# Designing a nanobody against cystatin-B

The target is cystatin-B from Cynoglossus semilaevis: MLCGGVNPEMPADKNIQEICDKMKSYVENHAGKKYSVFKAKTYRTQPVAGTNYFVKVHVGGEEYVHLQIFEPLTCNGGEITLSKVELTKTQLFNLYG

The starting nanobody, numbered sequentially like the target: QVQLQESGGGLVQPGGSLRLSCAASGDFSSIPISGWYRQSPGKQRELVATILKFGSESHVYSVKGRFTISRENAKNAWYLQMNSLKPEDTGVYYCHAFLLSGSSSWGQGTQVTVSS

The predicted pose of the binder on its target:
């Protein structure tokens, strides 16, 4: 197990967009607004008894959000979950950190 | 059905602090997102803070780190610590749960009044 072993950033594909679409309503609720644009642009993966996805999502204009999404191994059961949302990625500094 | 009950509101002087509590009860499996909203007189309800089930916080834009949200999953409870309160923070504060179903549950609200 290498928690720091994050794979290189890659362009998003249909599978990543599907994963993001499952999380859209949670992201909107967390952000307090609806997004008419919710387009995954790039992602990284991290193997962790399943997969962590780190996805950059365009949400309109110059605004981006970063998502951390955990997909458990099928044999462990459980559901894909939204672990973290970083709002306000429009050239601004990290708000928490 | 999820039922939410707020507590901890009241009257406080500017610069003071309050801690709001929300307790969830009833028939539910999980609350992926917990939050607090507020409604000032003559305005629409606005987001204050949200917190994910796994503890990750999202900060409110309008309260700039004066408020902190926290969550105790074992108790189905979440809290809003409000520091350095200002008169513009006056309003009715509602706890909010975003459920796995995609629907929302709301408390009845607790009044916070910041008055010199």
């Amino acid at each position: 197990m290498l928690c720091g072993g994050v794979n290189p950033e890659m362009p998003a594909d249909k599978n990543i967009q599907e994963i993001c679409d499952k999380m859209k309503s949670y992201v909107e609720n967390h952000a307090g607004k609806k997004y008419s644009v919710f387009k995954a642009k790039t992602y990284r993966t991290q193997p962790v008894a399943g997969t962590n996805y780190f996805v950059k999502v365009h949400v309109g204009g110059e605004e981006y959000v970063h998502l951390q999404i955990f997909e458990p191994l099928t044999c462990n059961g459980g559901e894909i979950t939204l672990s973290k949302v970083e709002l306000t990625k429009t050239q601004l500094f990290n708000l928490y950190g | 059905q999820v039922q939410l009950q707020e507590s901890g509101g009241g009257l406080v002087q500017p610069g003071g602090s309050l801690r709001l509590s929300c307790a969830a009860s009833g028939d539910f499996s999980s609350i992926p997102i917990s939050g607090w909203y507020r409604q000032s007189p003559g305005k629409q309800r606005e987001l204050v803070a949200t917190i994910l089930k796994f503890g990750s916080e999202s900060h409110v834009y309008s309260v700039k780190g004066r408020f902190t949200i926290s969550r105790e999953n074992a108790k189905n409870a979440w809290y809003l610590q409000m520091n350095s309160l200002k008169p513009e923070d006056t309003g009715v504060y509602y706890c909010h749960a975003f459920l796995l179903s995609g629907s929302s549950s709301w408390g009845q609200g607790t009044q916070v009044t910041v008055s010199s």

Each structure and effect described here comes from a prediction model and its rating of the interface, not from measurement.

## CDR1 and CDR2 against the target's helix and strand

Q: In the binder, I33 of CDR1 rests against the target's helical Y26, N29 and H30, and F54 of CDR2 lies on target T81. What does I33V/F54G do?

A: It is predicted to be beneficial and becomes the current lead. V33 keeps all three partners, while G54 only grazes target S83. The aromatic contact is evidently dispensable, and glycine may let the loop settle better, but neither change is tested alone.

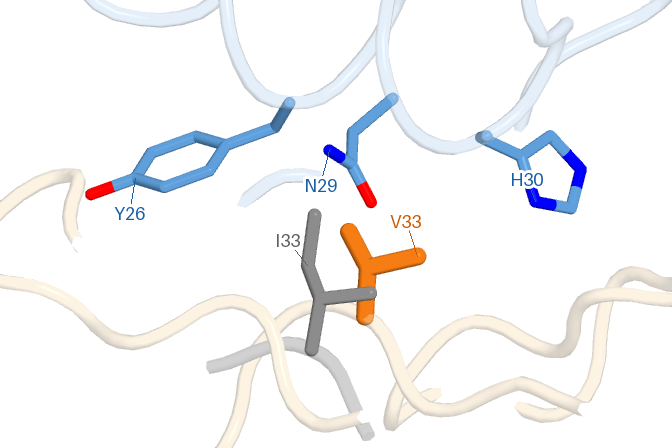
I33V beside target Y26, N29 and H30, with the old side chain gray, the new one orange and the target's residues blue. Each close-up shows one of several predicted models, with close polar atoms joined by dashes; some don't hold up in repeat predictions, and the text doesn't count them.

Q: Binder L52 in CDR2 sits against target H30, L82 and K84, bridging helix and strand. In CDR3, the backbone of L100 hydrogen-bonds to target Y26. How does L52F/L100I fare?

A: It ranks far lower than the current lead, and the model cannot place it confidently. A rigid ring may fit poorly between helix and strand, though L100I could also contribute.

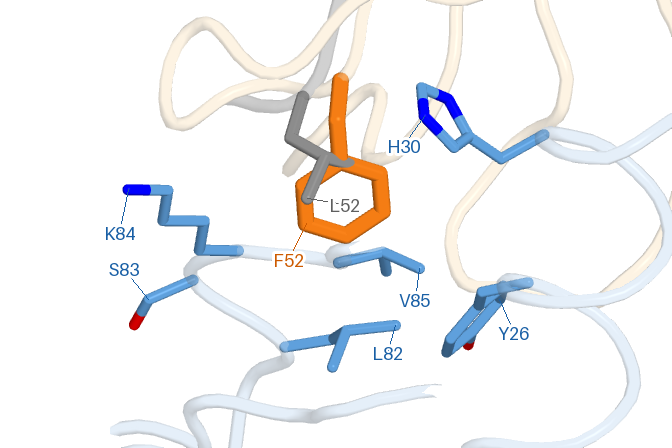
L52F with target Y26, H30 and L82 to V85.

Q: The next step, L52Q/G54A, alters the same bridging leucine and the glycine that brushes target S83. What follows?

A: The pair is computed to be strongly unfavorable, with no dependable pose. Glutamine brings a polar amide toward the hydrocarbon of target L82, and alanine restricts the backbone more than glycine does. Either could be responsible.

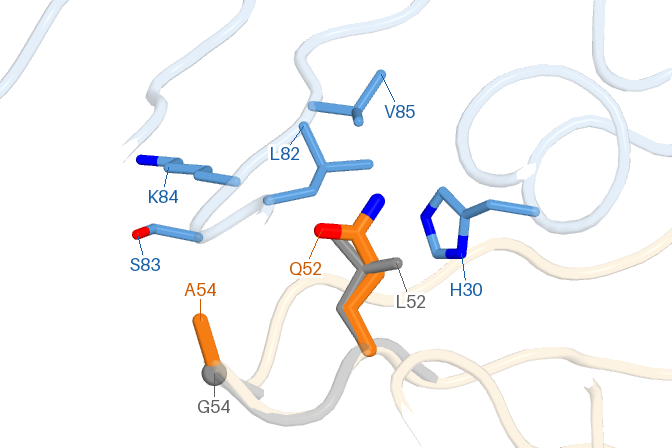
L52Q/G54A overlaid on the earlier pose, with target H30 and L82 to V85.

Q: Binder S58 in CDR2 shares target H30 with L52. What happens with L52G/S58K?

A: This variant is far inferior by the score, and its placement is uncertain. Glycine removes the whole bridging side chain, probably leaving a gap, while lysine adds length and charge near H30. The two effects cannot be separated.

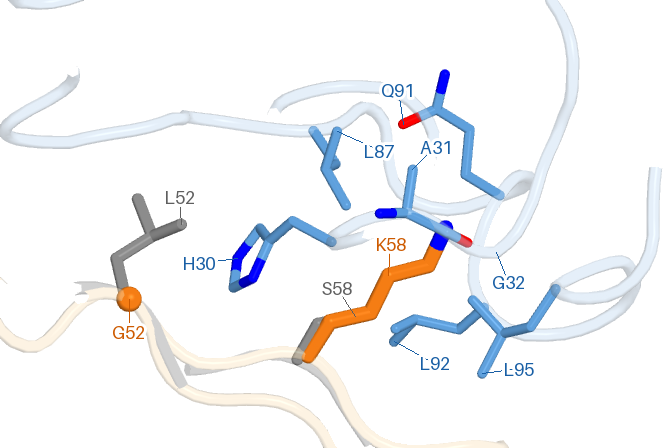
L52G/S58K overlaid on the earlier pose, with target residues including H30, A31, G32 and L87.

Q: Binder K53 in CDR2 has no lasting contact with the target, and G54 only skims target S83. Does K53Q/G54D matter?

A: It does: the design is predicted to bind much more weakly, and no reliable complex emerges. Such sparse contacts do not explain the loss. The loop's shape or its more negative charge may be involved.

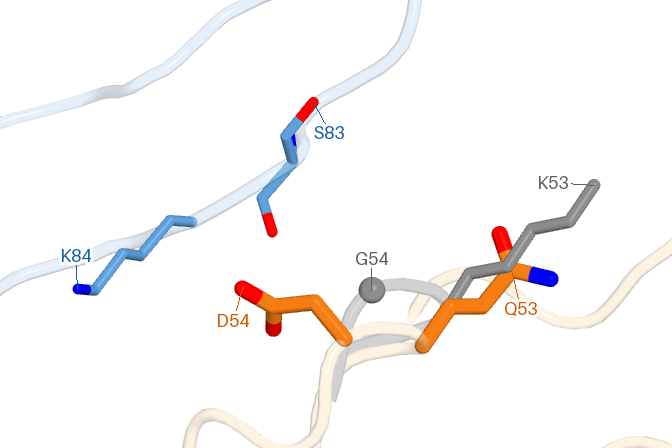
K53Q/G54D near target S83 and K84.

## The rim and center of the helix contact

Q: Binder E57 in CDR2 lightly touches target H30, and H96 in CDR3 lightly touches target N29. What is the effect of E57N/H96A?

A: It ranks far below the current lead, without a trustworthy pose. Again the contacts say little. H96 might help support the nanobody's loops, but this step does not isolate it.

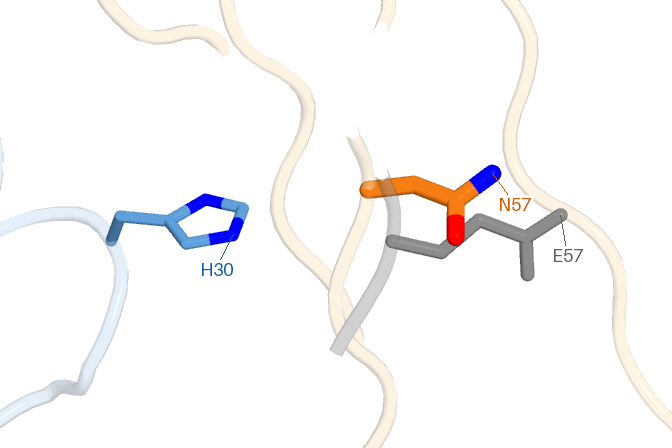
E57N beside target H30.

Q: Binder V33 nestles against target Y26, N29 and H30. What about V33T, which keeps nearly the same shape?

A: This single change is predicted to be strongly deleterious, and the model loses confidence in the complex. Threonine replaces a methyl with a hydroxyl, which is costly to bury without a hydrogen-bond partner. Since isoleucine and valine both sit here, the site probably needs a nonpolar surface.

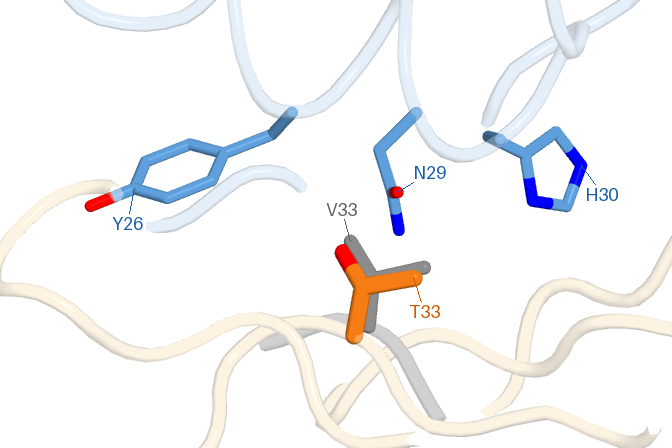
V33T with target Y26, N29 and H30.

## CDR2 between target H30 and L82

Q: L52R/H59F replaces the binder leucine touching target H30, L82 and K84, along with a CDR2 histidine that has no steady partner. How does it compare?

A: It is far inferior by the score, with no convincing placement. Arginine would put a positive charge into a partly nonpolar site beside target K84. That is a plausible cause, although H59F may add its own cost.

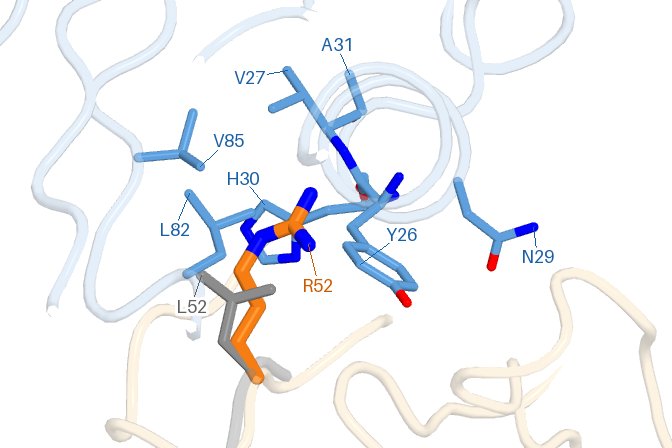
L52R overlaid on the earlier pose, with target residues including Y26, H30, L82 and V85.

Q: Suppose that leucine, still spanning target H30, L82 and K84, changes alone. What does L52W give?

A: The variant is predicted to bind far more weakly, and its pose is unresolved. Here the loss belongs to position 52. Tryptophan is largely hydrophobic, so its bulk and flat shape are the likely problem.

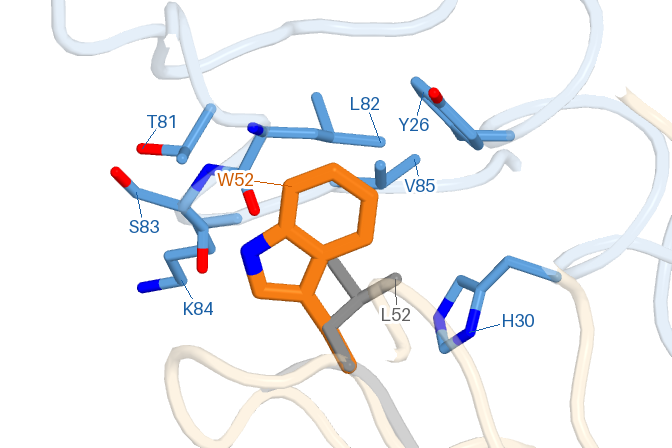
L52W overlaid on the earlier pose, with target Y26, H30 and T81 to V85.

Q: Binder T50 in CDR2 leans on target H30 and hydrogen-bonds to both its backbone and its side chain. G54 brushes target S83. What comes of T50A/G54A?

A: The result is computed to be highly unfavorable, and the model settles on no clear arrangement. Alanine lacks the hydroxyl that lets threonine make such bonds. However, G54A has also appeared in another much poorer pair, so T50A cannot take all the blame.

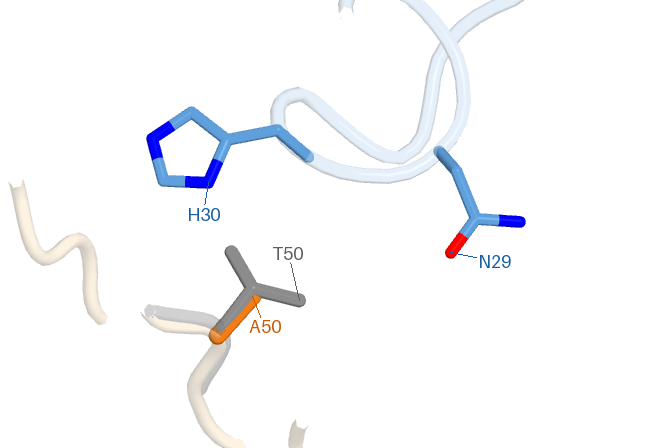
T50A overlaid on the earlier pose, with target N29 and H30.

Q: L52I swaps the leucine against target H30, L82 and K84 for its isomer. Can the model tell them apart?

A: Yes, L52I is superior by the score and is carried forward into the current lead. I52 touches the same three residues, so the contacts do not explain the gain. Branching closer to the backbone may fill the space better or steady the strand that bears it.

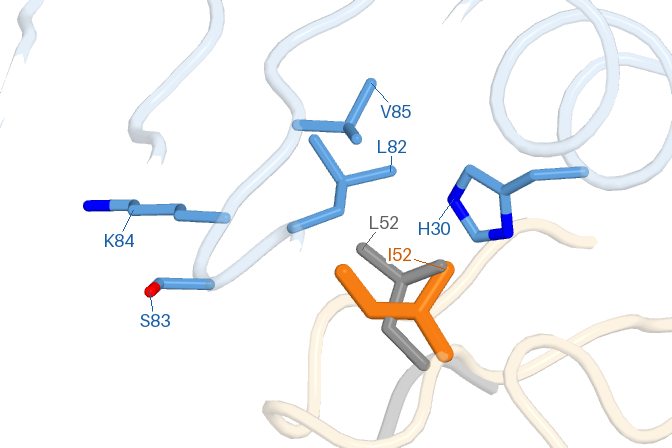
L52I with target H30 and L82 to V85.

Q: Binder I52 now holds target H30, L82 and K84, and G54 skims target L82 and S83. Where does I52R/G54S land?

A: It ranks much lower, with no credible pose. Both variants carrying arginine at 52 fare badly, consistent with a charge being unwelcome there, though each includes a second change.

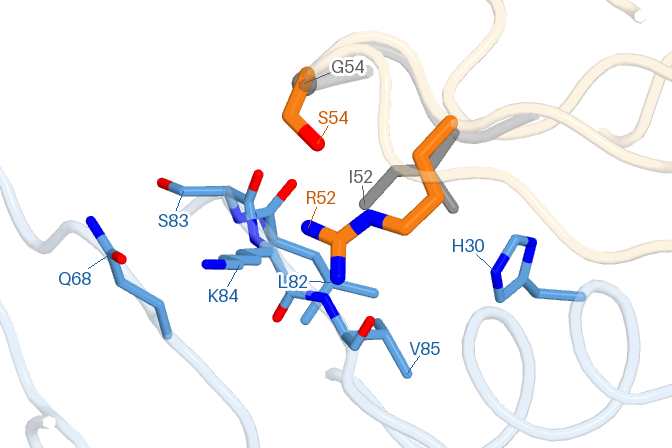
I52R/G54S overlaid on the earlier pose, with target H30, Q68 and L82 to V85.

## The loops around target Y26 and the strand

Q: Binder L100 hydrogen-bonds to target Y26 through its own backbone. What does L100N do?

A: It is predicted to be neutral, so the current lead keeps leucine. N100 retains the backbone bond and adds a hydrogen bond to target E79, while binder I52 loses its contact with target L82. These may offset each other, or an exposed hydrogen bond may simply gain little over bonding to water.

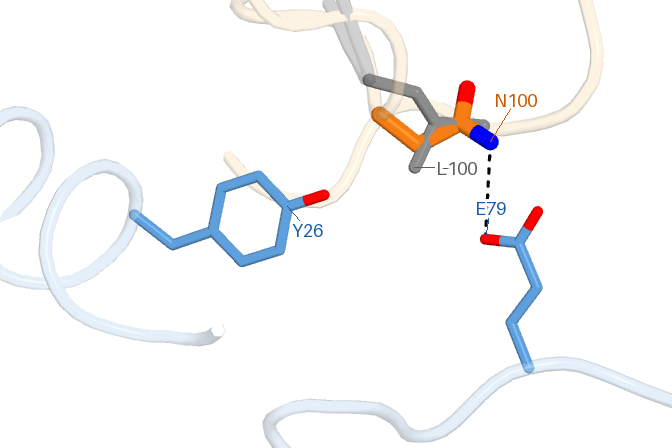
L100N with target Y26 and E79.

Q: Back at the isoleucine against target H30, L82 and K84, what is the outcome of I52K alone?

A: It is predicted to be severely deleterious, leaving the binder's position in doubt. Lysine has a hydrocarbon stem, but it is unbranched and ends in a positive charge. It probably packs less well and may be repelled by target K84.

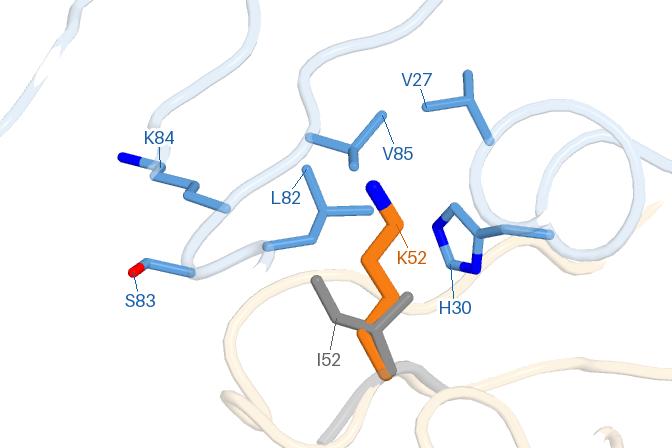
I52K overlaid on the earlier pose, with target V27, H30 and L82 to V85.

Q: In the current lead, V33 contacts target Y26 and H30, and S56 in CDR2 hydrogen-bonds to the backbone of target V85. How does V33W/S56E perform?

A: It is far inferior by the score and cannot be positioned with confidence. Tryptophan may crowd the helix, and glutamate cannot donate a hydrogen bond as a serine hydroxyl can. Either might suffice.

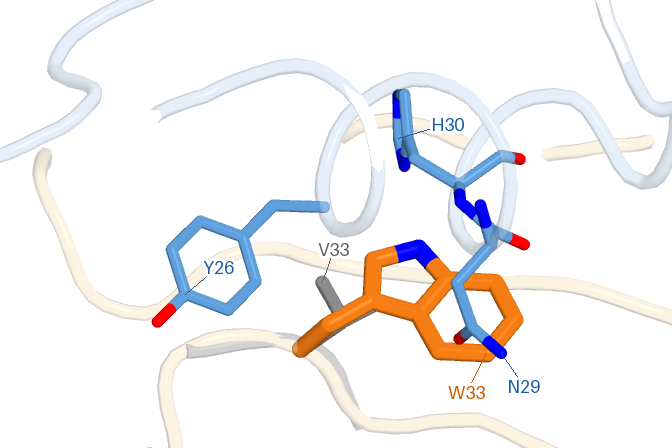
V33W overlaid on the earlier pose, with target Y26, N29 and H30.

Q: Binder I51 in CDR2 just reaches target H30, and G54 grazes target L82 and S83. What about I51R/G54D?

A: The pair is computed to be strongly unfavorable, although a pose is still obtained. R51 still brushes H30, D54 has no steady partner, and I52 gains contact with target V85. These shifts do not account for the drop. Position 51 usually faces a nanobody's core, where arginine could disturb CDR2, and G54D is also suspect from its earlier appearance.

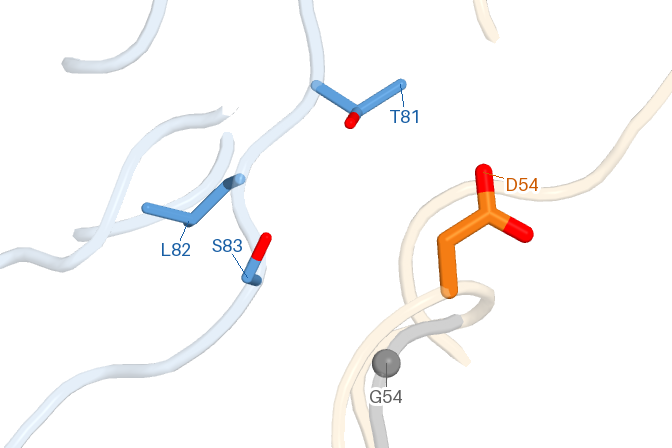
G54D near target T81, L82 and S83.

Q: Binder P32 in CDR1 lies against the side of target Y26. What does P32N bring?

A: The design is predicted to bind much more weakly, with no well-defined complex. Proline offers a nonpolar ring that suits tyrosine, and it stiffens the loop. Asparagine probably forfeits both advantages.

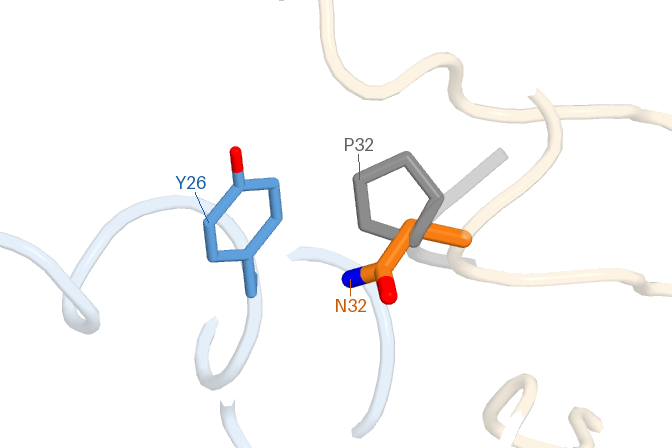
P32N beside target Y26.

Q: K53Q/E57A removes two charges from CDR2, where K53 has no stable partner and E57 lightly touches target H30. What is the result?

A: It ranks higher and becomes the current lead. Q53 still makes no steady contact, A57 still grazes H30, and binder S58 loses its contact with H30, so the contacts offer no explanation. Neither change can be credited alone. That K53Q is tolerated here does point toward G54D as the trouble in K53Q/G54D.

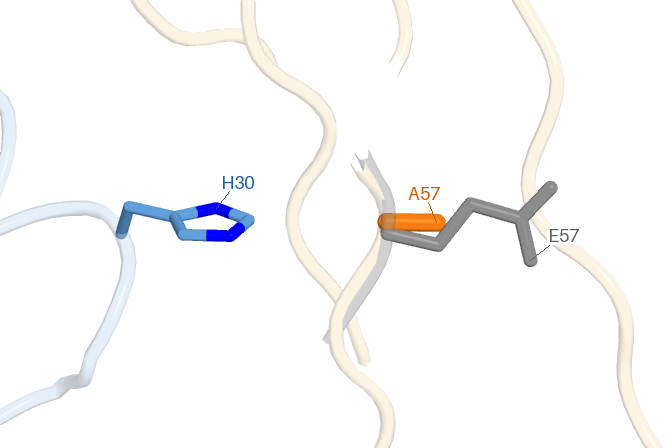
E57A beside target H30.

## The whole interface

The best design overall carries I33V/L52I/K53Q/F54G/E57A. It is far superior to the start by the score, and its interface is predicted with confidence.

Its sequence is: QVQLQESGGGLVQPGGSLRLSCAASGDFSSIPVSGWYRQSPGKQRELVATIIQGGSASHVYSVKGRFTISRENAKNAWYLQMNSLKPEDTGVYYCHAFLLSGSSSWGQGTQVTVSS

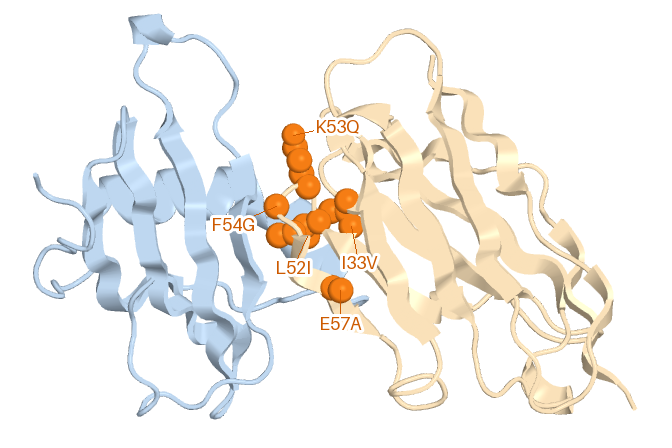
The final complex, with the target pale blue, the binder pale orange and the side chains that differ from the start as orange spheres.

The predictions favor a binder that covers the target's helix at S25, Y26, N29 and H30 while reaching the strand at L82, K84 and V85. Binder position 52 joins the two and prefers a medium-sized, branched aliphatic side chain, with isoleucine ahead of leucine. Tryptophan and lysine are each strongly disfavored there. Against target Y26 and H30, the predictions favor proline at binder position 32 and a compact nonpolar residue such as valine at 33.

Around this core, the best model has binder T50 hydrogen-bonded to target H30, S56 bonded to the backbone of target V85, and F98 lying on target S25, Y26 and N29. These are sensible to keep, though none is tested alone. Position 100 bonds to target Y26 through its backbone and accepts leucine or asparagine.

Glycine at 54 and uncharged Q53 and A57 accompany higher rankings, and every replacement of that glycine ranks far lower, but all of this evidence comes from paired changes. The clearest things to avoid, according to the predictions, are bulk or positive charge at 52 and polar side chains at 32 and 33.